Mutating a nanobody against thymidylate kinase

The target, thymidylate kinase from unclassified Candidatus Melainabacteria: MYFITFEGIDGSGKTTQIDLLKKHFSGRKDVIFTANPGETQLGKELRKILLHRNDLKLSEINEMFLFFTGIQDNYEKVILPAISQEKNVLCDRYYDSTIAYQGFGRRLDINKILKLVEVTALPEPNLTILFRIDFDVFLERAEKKASKDKIESSKSQFYKSVISGYDELAKIHKNRYVVLDGLRPIELLHKQVIEVLKDRLNIC

The starting nanobody, numbered sequentially along its chain: QVQLQESGGGLVQAGGSLRLSCAASGSLVSSNDVTWYRQAPGKQREWVATMDKDGKLYYASSVEGRFTLSRDNAKNTVYLQMNSLKPEDTAVYYCNLYRGGQNYWGQGTQVTVSS

Here is the predicted structure of the unmutated complex.
């Protein structure tokens, strides 16, 4: 049974495609969906802290630890039991998000992040599907959604670094990464996701 | 090893027509999703149209009804027939082949539509 992860910057179309997959596999008992952050009870509390408690002024290293804590808890309580029960797991974000956002985006030492993956014994996914868009597309989609001021240049560099981080991960891990173009229409992209799952892992 | 050659671009007056060609070697157009993108100076790349490997056609709303995809398997070529051209269609047009996570790009062909 396989562990599949889905990655991509905000506005890449990832959420829409996961929602379509949930409909496609509706009623299937051999397919489990999960997400980071926020899937387990602990993960839900960590999500509140990470996304809504700016008053806590978390250091970048503590932010990373809390993301990892949520990922490890999800692995232990959801992912590992599902794989042990011969179910395929489709996971929205994993430690690759931590590498892209905290490593490349926040400029934390990526070697330390990789050591944390090793120490926590988090498994490498069998397949990672990356929904990729260029920064200019991200910017347009983010500004349209927010209906507000343009993104400041310091935030622009962060998101450019995240996109570059995903590009580097796809290059390093080309055997488990499949990169899909987030500019493609929703229906075509959904068909391509289904074909990847079928062709790579025989998940119909 | 996979190579794409776009051709057929040029200068045309508004209301005119052009046919773009994407000739492939090293992979079959019939085994890939074949996509046309375009990019005008200072603008983001825009998806235009796709013929998937099953022959289904997808068009951006901005070009639907004016642009038509077709394929000649014997020549291993996909065509984009562009009718009723508008100045906003001015861009470099790129062909892309996609299969199983692999993307191949051509160098692009310039289309300029004068008013």
């Amino acid at each position: 049974m396989y562990f599949i992860t889905f990655e991509g910057i905000d506005g890449s179309g990832k959420t829409t495609q996961i929602d379509l997959l949930k409909k496609h596999f509706s009623g299937r008992k051999d397919v489990i969906f999960t997400a980071n952050p926020g899937e387990t009870q602990l993960g839900k509390e960590l999500r509140k802290i990470l996304l809504h408690r700016n008053d806590l002024k978390l250091s970048e290293i503590n932010e990373m630890f809390l993301f990892f804590t949520g990922i490890q808890d999800n692995y232990e309580k959801v992912i590992l039991p599902a794989i042990s029960q011969e179910k395929n797991v489709l996971c929205d974000r994993y430690y690759d998000s931590t590498i892209a956002y905290q490593g490349f985006g926040r400029r934390l030492d990526i070697n330390k992040i990789l050591k944390l993956v090793e120490v926590t014994a988090l498994p490498e996914p069998n397949l990672t599907i990356l929904f990729r868009i260029d920064f200019d597309v991200f910017l347009e989609r983010a500004e349209k959604k927010a209906s507000k001021d343009k993104i400041e240049s310091s935030k622009s560099q962060f998101y450019k670094s995240v996109i570059s981080g995903y590009d580097e991960l796809a290059k390093i891990h080309k055997n488990r990464y499949v990169v899909l173009d987030g500019l493609r229409p929703i229906e075509l992209l959904h068909k391509q996701v289904i074909e990847v799952l079928k062709d790579r892992l025989n998940i119909c | 090893q996979v190579q794409l050659q776009e051709s057929g671009g040029g200068l045309v007056q508004a209301g005119g027509s052009l046919r773009l060609s994407c000739a492939a070697s090293g992979s079959l157009v019939s085994s890939n999703d074949v996509t046309w993108y375009r990019q005008a100076p200072g603008k983001q790349r825009e998806w235009v149209a796709t013929m998937d490997k099953d022959g289904k056609l997808y068009y951006a709303s901005s070009v639907e009804g004016r642009f038509t995809l077709s394929r000649d398997n014997a020549k291993n070529t996909v065509y984009l027939q562009m009718n009723s051209l508008k100045p906003e269609d001015t861009a470099v047009y790129y062909c892309n082949l996609y299969r199983g996570g692999q993307n191949y790009w051509g160098q692009g062909t310039q289309v300029t539509v004068s008013s």

All structures and binding outcomes described here come from computation, and none has been measured.

1. What does Y98F/G101P in CDR3 do to the starting nanobody, our first template? Result: a large predicted loss. In the template, Tyr98 rests against target Leu180, Arg184 and Gln192, while Gly101 grazes target Val178 and Val179. The variant cannot be placed reliably, so its contacts cannot tell us whether the missing hydroxyl or the rigid proline matters more.

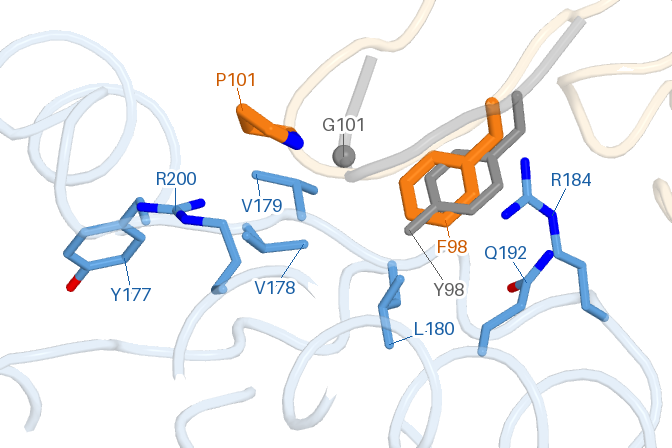
Y98F/G101P near target Val178, Val179, Leu180, Arg184 and Gln192, with old side chains gray, new ones orange and target residues blue. Dashes in these pictures mark polar contacts in a single prediction; the discussion ignores those that don't recur across predictions.

2. How does D52Y/N103V fare? Result: it is predicted to be deleterious. The binder gives up Asp52's salt bridge to target Lys191 and Asn103's hydrogen bond to target Arg184. In a different pose, Tyr52 meets target Arg184, Leu188 and Gln192, while Val103 finds no lasting partner. The new contacts apparently do not repay the lost polar pairs.

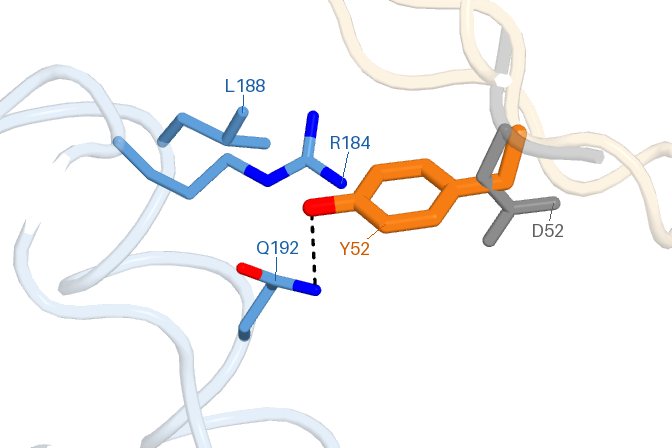
D52Y with target Arg184, Leu188 and Gln192, the old binder overlaid on the new pose.

3. What follows from T50F/K53Q in CDR2? Result: a large loss is predicted. The template's Thr50 touches target Leu188, and Lys53 pairs with target Glu195. No dependable pose emerges for the variant. Phenylalanine may crowd the leucine, and neutral glutamine cannot keep the salt bridge.

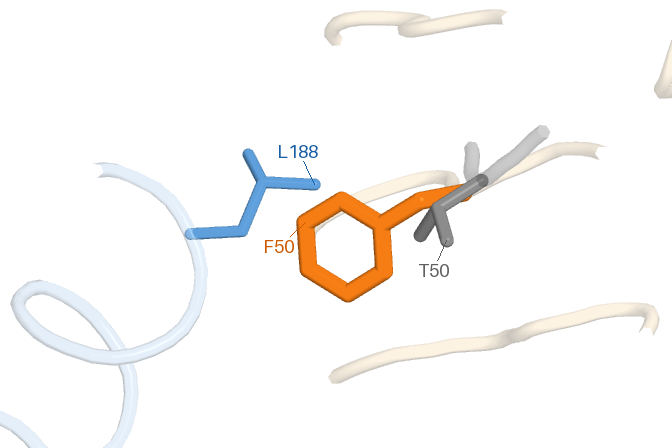
T50F beside target Leu188.

4. Suppose the mutations are Y58R/G101S? Result: the pair is predicted to be strongly deleterious. Binder Tyr58 in CDR2 lies across target Pro185, Glu187 and Leu188, a surface that may suit a flat ring better than a flexible, charged chain. The variant's placement is uncertain, however, and serine could also disturb CDR3.

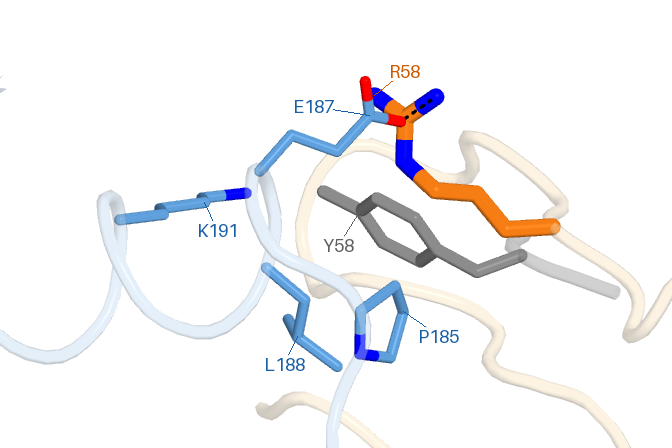
Y58R among target Pro185, Glu187, Leu188 and Lys191.

5. What about D33N/D54Q/K56R? Result: a large predicted loss. In the template, Asp33 in CDR1 hydrogen-bonds to target Gln192, while Asp54 and Lys56 form salt bridges with target Lys191 and Glu187, respectively. Both aspartates sit near target Glu195, so neutralizing them might ease repulsion, but it also removes a partner for that lysine. The model settles on no clear arrangement.

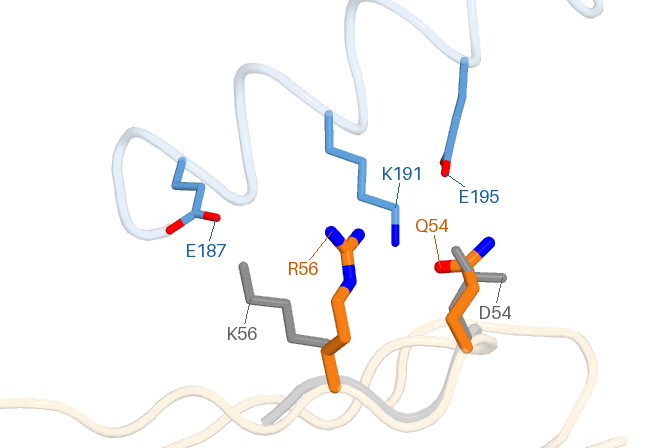
K56R and D54Q with target Glu187, Lys191 and Glu195, the variant overlaid on the template's pose.

6. How does the interface respond to D33F/D52Y/Y98W? Result: the combination is predicted to be strongly deleterious. Rings replace the binder aspartates that engage target Gln192 and Lys191, and binder position 98 grows bulkier. Without a trustworthy pose, the cost cannot be assigned to any one mutation.

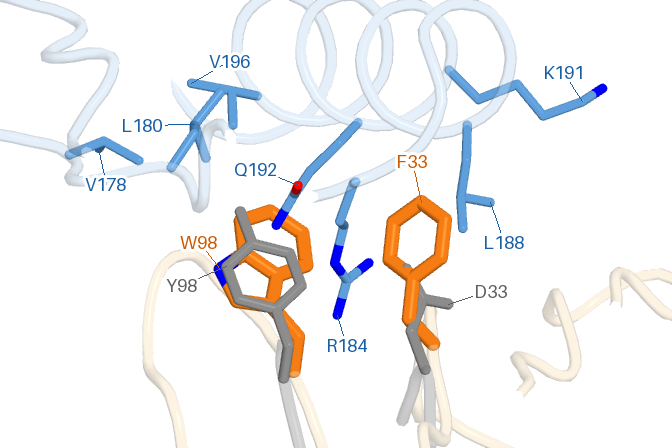
Y98W and D33F near target Leu180, Arg184, Leu188, Lys191 and Gln192.

7. What happens with L57T/Y98T? Result: a predicted loss. Binder position 57 has no stable target contact before or after, while Thr98 loses the tyrosine's packing against target Leu180, Arg184 and Gln192. The pose shifts, and binder Gln44 lets go of target Val137 and Glu140. Threonine is probably too short to fill the ring's place.

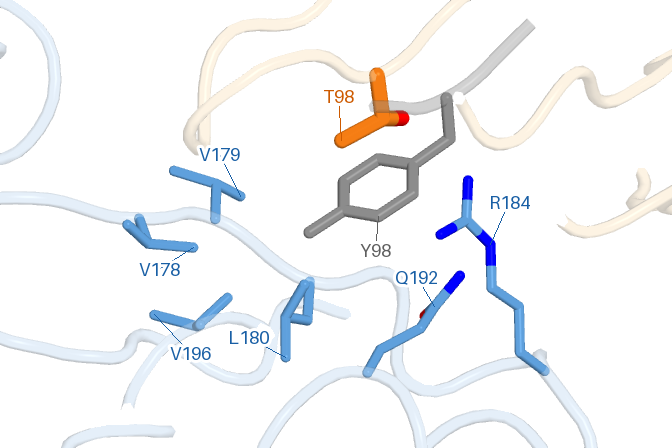
Y98T facing target Leu180, Arg184, Gln192 and Val196.

8. Where does Y98F/R99K/G100T lead? Result: it is predicted to be neutral, and the template stays. Binder Phe98 lies against target Leu180, Gln192 and Val196, Thr100 keeps the backbone hydrogen bond to target Arg200, and position 99 remains unengaged. Binder Tyr58 loses its contact with target Glu187. The hydroxyl at 98 thus seems dispensable, which casts suspicion on the proline in step 1.

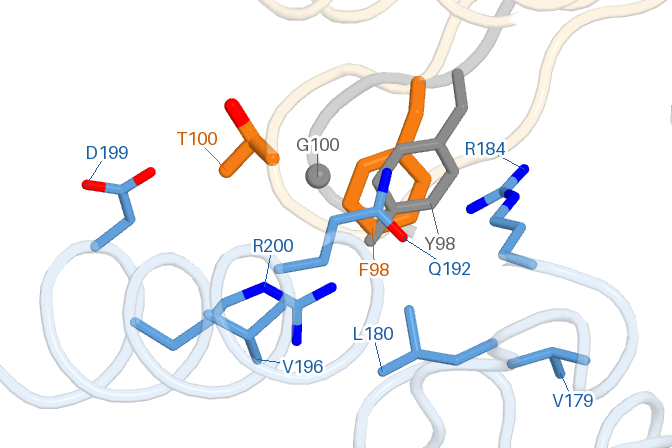
Y98F and G100T with target Leu180, Gln192, Val196, Asp199 and Arg200.

9. What should we expect of D33G/Y58N/Y98V? Result: the prediction is a large loss. The binder sheds the side chain that hydrogen-bonds to target Gln192 along with two interface rings, and it has no convincing placement. Lost packing surface is a plausible cause.

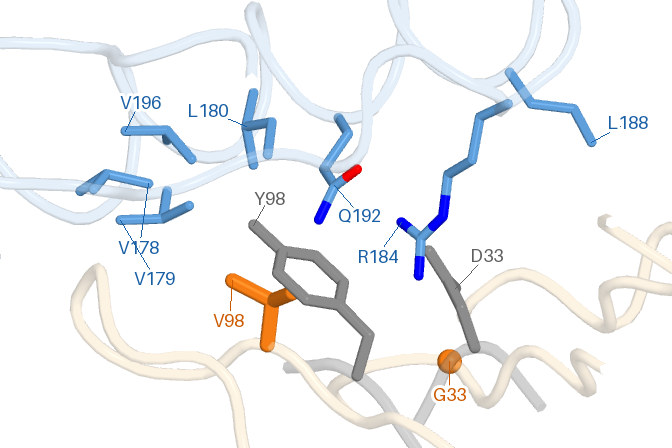
Y98V and D33G near target Leu180, Arg184, Leu188 and Gln192.

10. And T50W/K56Y/Y58L, all in CDR2? Result: this set is predicted to be strongly deleterious. The original residues cover target Pro185, Glu187 and Leu188, but the new contacts are unresolved. Crowding by tryptophan, the loss of Lys56's salt bridge and the removal of Tyr58's ring could each contribute.

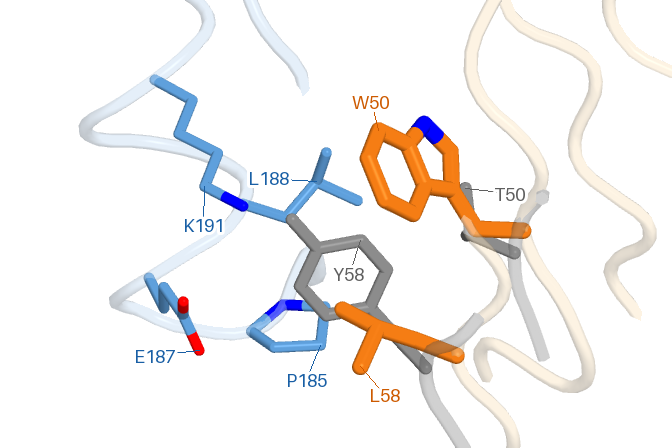
Y58L and T50W beside target Pro185, Glu187, Leu188 and Lys191.

11. What is the effect of K53Y/Y98L/G100E? Result: a large predicted loss. The binder forfeits its salt bridge to target Glu195 and its ring at 98. Glu100 may also bring negative charge near target Asp199, though the pose is too uncertain to confirm that.

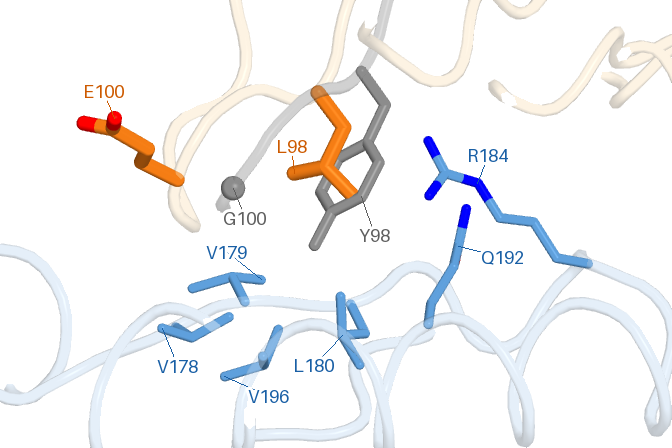
Y98L and G100E with target Val178, Leu180, Arg184, Gln192 and Val196.

12. How does K56R/Y98D/G100I compare with the template? Result: it is predicted to be deleterious. Binder Asp98 forms a salt bridge with target Arg184 and a hydrogen bond with Gln192. Ile100 trades the backbone bond to target Arg200 for packing against Val196 and Asp199. Meanwhile, binder positions 56 and 58 both lose hold of target Glu187. The new pairings seem insufficient to offset these losses and the missing ring.

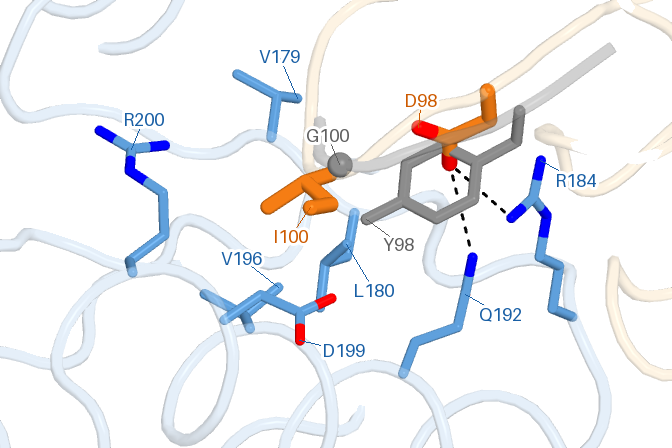
Y98D and G100I among target Arg184, Gln192, Val196, Asp199 and Arg200.

13. What comes of D52G/Y58K? Result: a large loss is predicted. The mutations remove a salt bridge to target Lys191 and replace the ring over target Pro185 and Leu188 with a positive charge. Repulsion from Lys191 is conceivable, but there is no reliable complex to check.

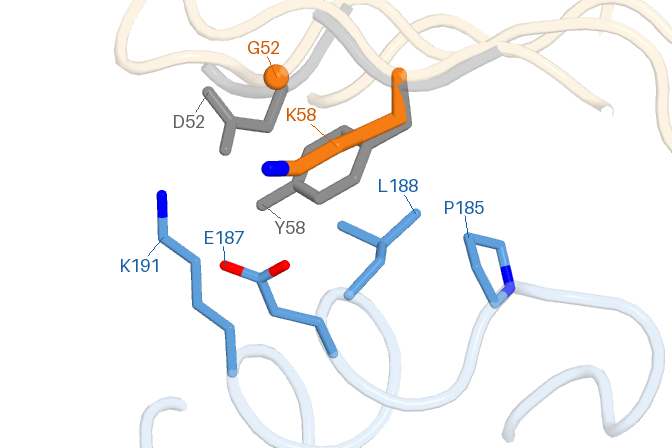
Y58K/D52G with target Pro185, Glu187, Leu188 and Lys191, the variant overlaid on the template's pose.

14. How is D33W/D54Y/G101T received? Result: it is predicted to be strongly deleterious. Bulky rings replace the binder's acidic partners for target Gln192 and Lys191, and a branched residue replaces the glycine beside target Val178 and Val179. The binding mode is left undefined, perhaps through crowding or lost polar bonds.

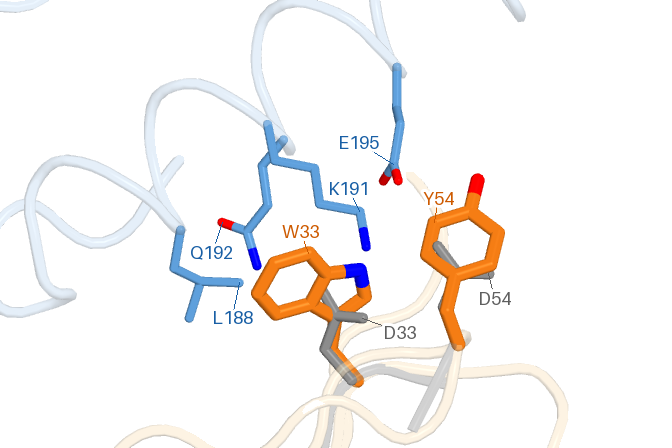
D33W and D54Y with target Leu188, Lys191, Gln192 and Glu195, the variant overlaid on the template's pose.

15. What do the small polar residues of D54S/Y58N/G101D bring? Result: a large predicted loss. The binder loses Asp54's bridge to target Lys191, Tyr58's ring and Gly101's flexibility, and no firm pose remains. Every variant so far at these positions fares badly, but none changes one of them alone.

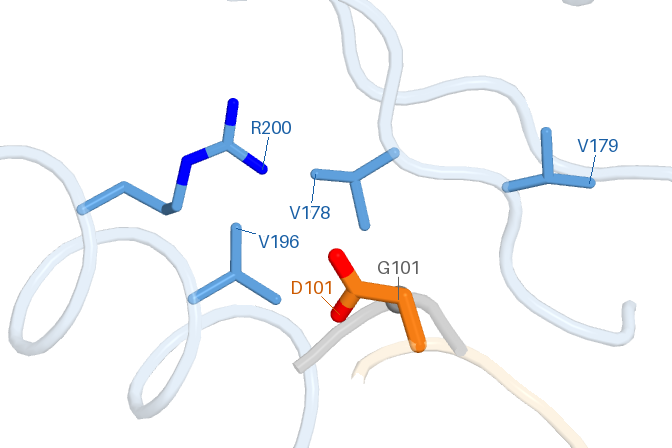
G101D near target Val178, Val179, Val196 and Arg200.

16. What does V29I/Y98T do? Result: the pair is predicted to be deleterious. Binder position 29 makes no lasting contact either way, and Thr98 only brushes target Arg184. As in step 7, the pose shifts and binder Gln44 leaves target Val137 and Glu140. The same pattern with a different companion mutation points to Y98T as the likely cause.

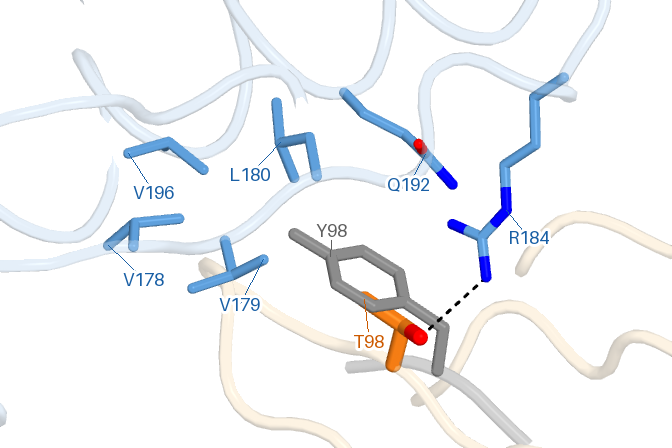
Y98T with target Leu180, Arg184, Gln192 and Val196.

17. What happens with G100S/N103D? Result: a predicted gain, and this variant becomes the template. Where binder Gly100 made a backbone bond to target Arg200, Ser100 sits against target Asp199 and hydrogen-bonds to it. Binder Asp103 turns a hydrogen bond with target Arg184 into a salt bridge, adding complementary charge at nearly the same size. Binder Gln44 also exchanges target Val137 and Glu140 for Asp134. Either mutation, or both, may account for the gain.

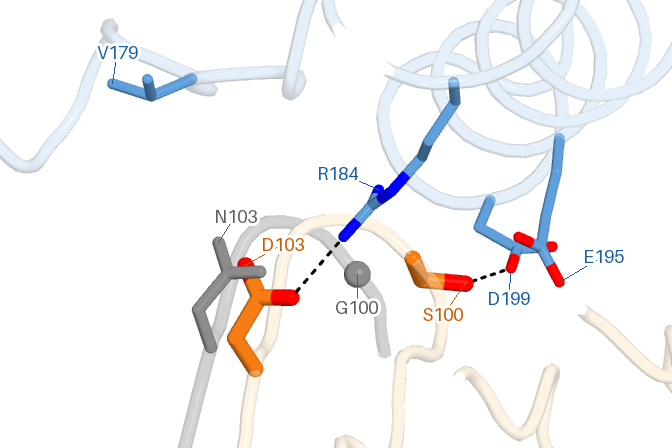
G100S/N103D with target Val179, Arg184, Glu195 and Asp199.

18. On this template, what does Y98W/R99K/Q102V do? Result: it is predicted to be beneficial, and all three mutations are kept. Binder Trp98 retains target Leu180 and Gln192, leaves Arg184, and reaches Glu195 and Val196. Lys99 drops the arginine's faint contact with target Glu195, and Val102 newly grazes target Arg200. Broader packing by the larger ring is the likeliest explanation, though it is not isolated. The loss in step 6 may therefore owe more to the mutations that accompanied Y98W there.

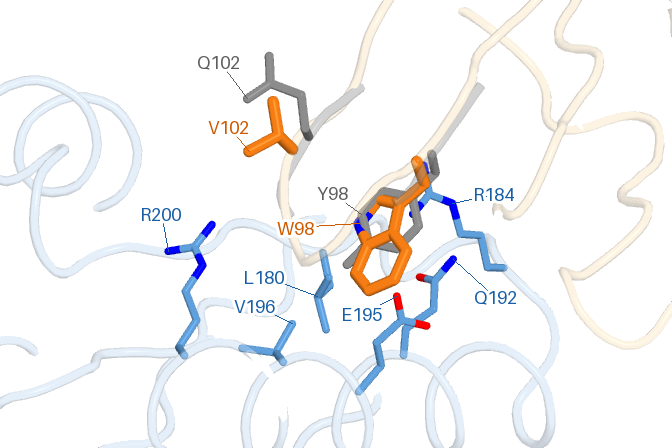
Y98W and Q102V with target Leu180, Arg184, Gln192, Glu195, Val196 and Arg200.

The best design overall carries Y98W/R99K/G100S/Q102V/N103D from steps 17 and 18. It shows a large predicted gain over the start, and its interface is modelled with confidence.

Its sequence: QVQLQESGGGLVQAGGSLRLSCAASGSLVSSNDVTWYRQAPGKQREWVATMDKDGKLYYASSVEGRFTLSRDNAKNTVYLQMNSLKPEDTAVYYCNLWKSGVDYWGQGTQVTVSS

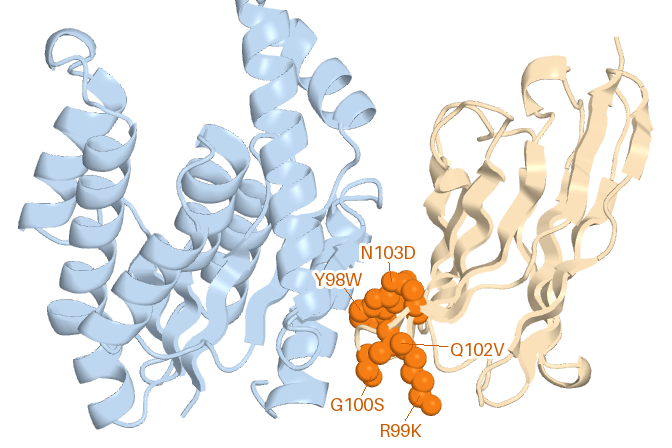
The whole final complex, with the target pale blue, the binder pale orange and side chains that differ from the start as orange spheres.

What, then, does this target want from a binder? In CDR3, the predictions favor an aromatic ring at 98, tryptophan in the best design, over target Leu180, Gln192 and Val196. They also favor, as a pair, a small hydrogen-bonding residue at 100 for target Asp199 and an acid at 103 for target Arg184.

Elsewhere they favor keeping the starting residues. Binder Asp52 and Asp54 pair with target Lys191, Lys53 with target Glu195, Lys56 with target Glu187, and Asp33 with target Gln192. The binder's compact Thr50 and aromatic Tyr58 cover target Leu188. Its framework residues Tyr37, Gln44 and Trp47 also contact the target, though no step tests them.

The predictions disfavor nonaromatic residues at binder position 98, along with combinations that remove the Tyr58 ring, break the CDR2 salt bridges, put bulky rings at 33 or 50, or replace Gly101. Since every step changes several residues, these warnings are firmer for the combinations than for any single mutation.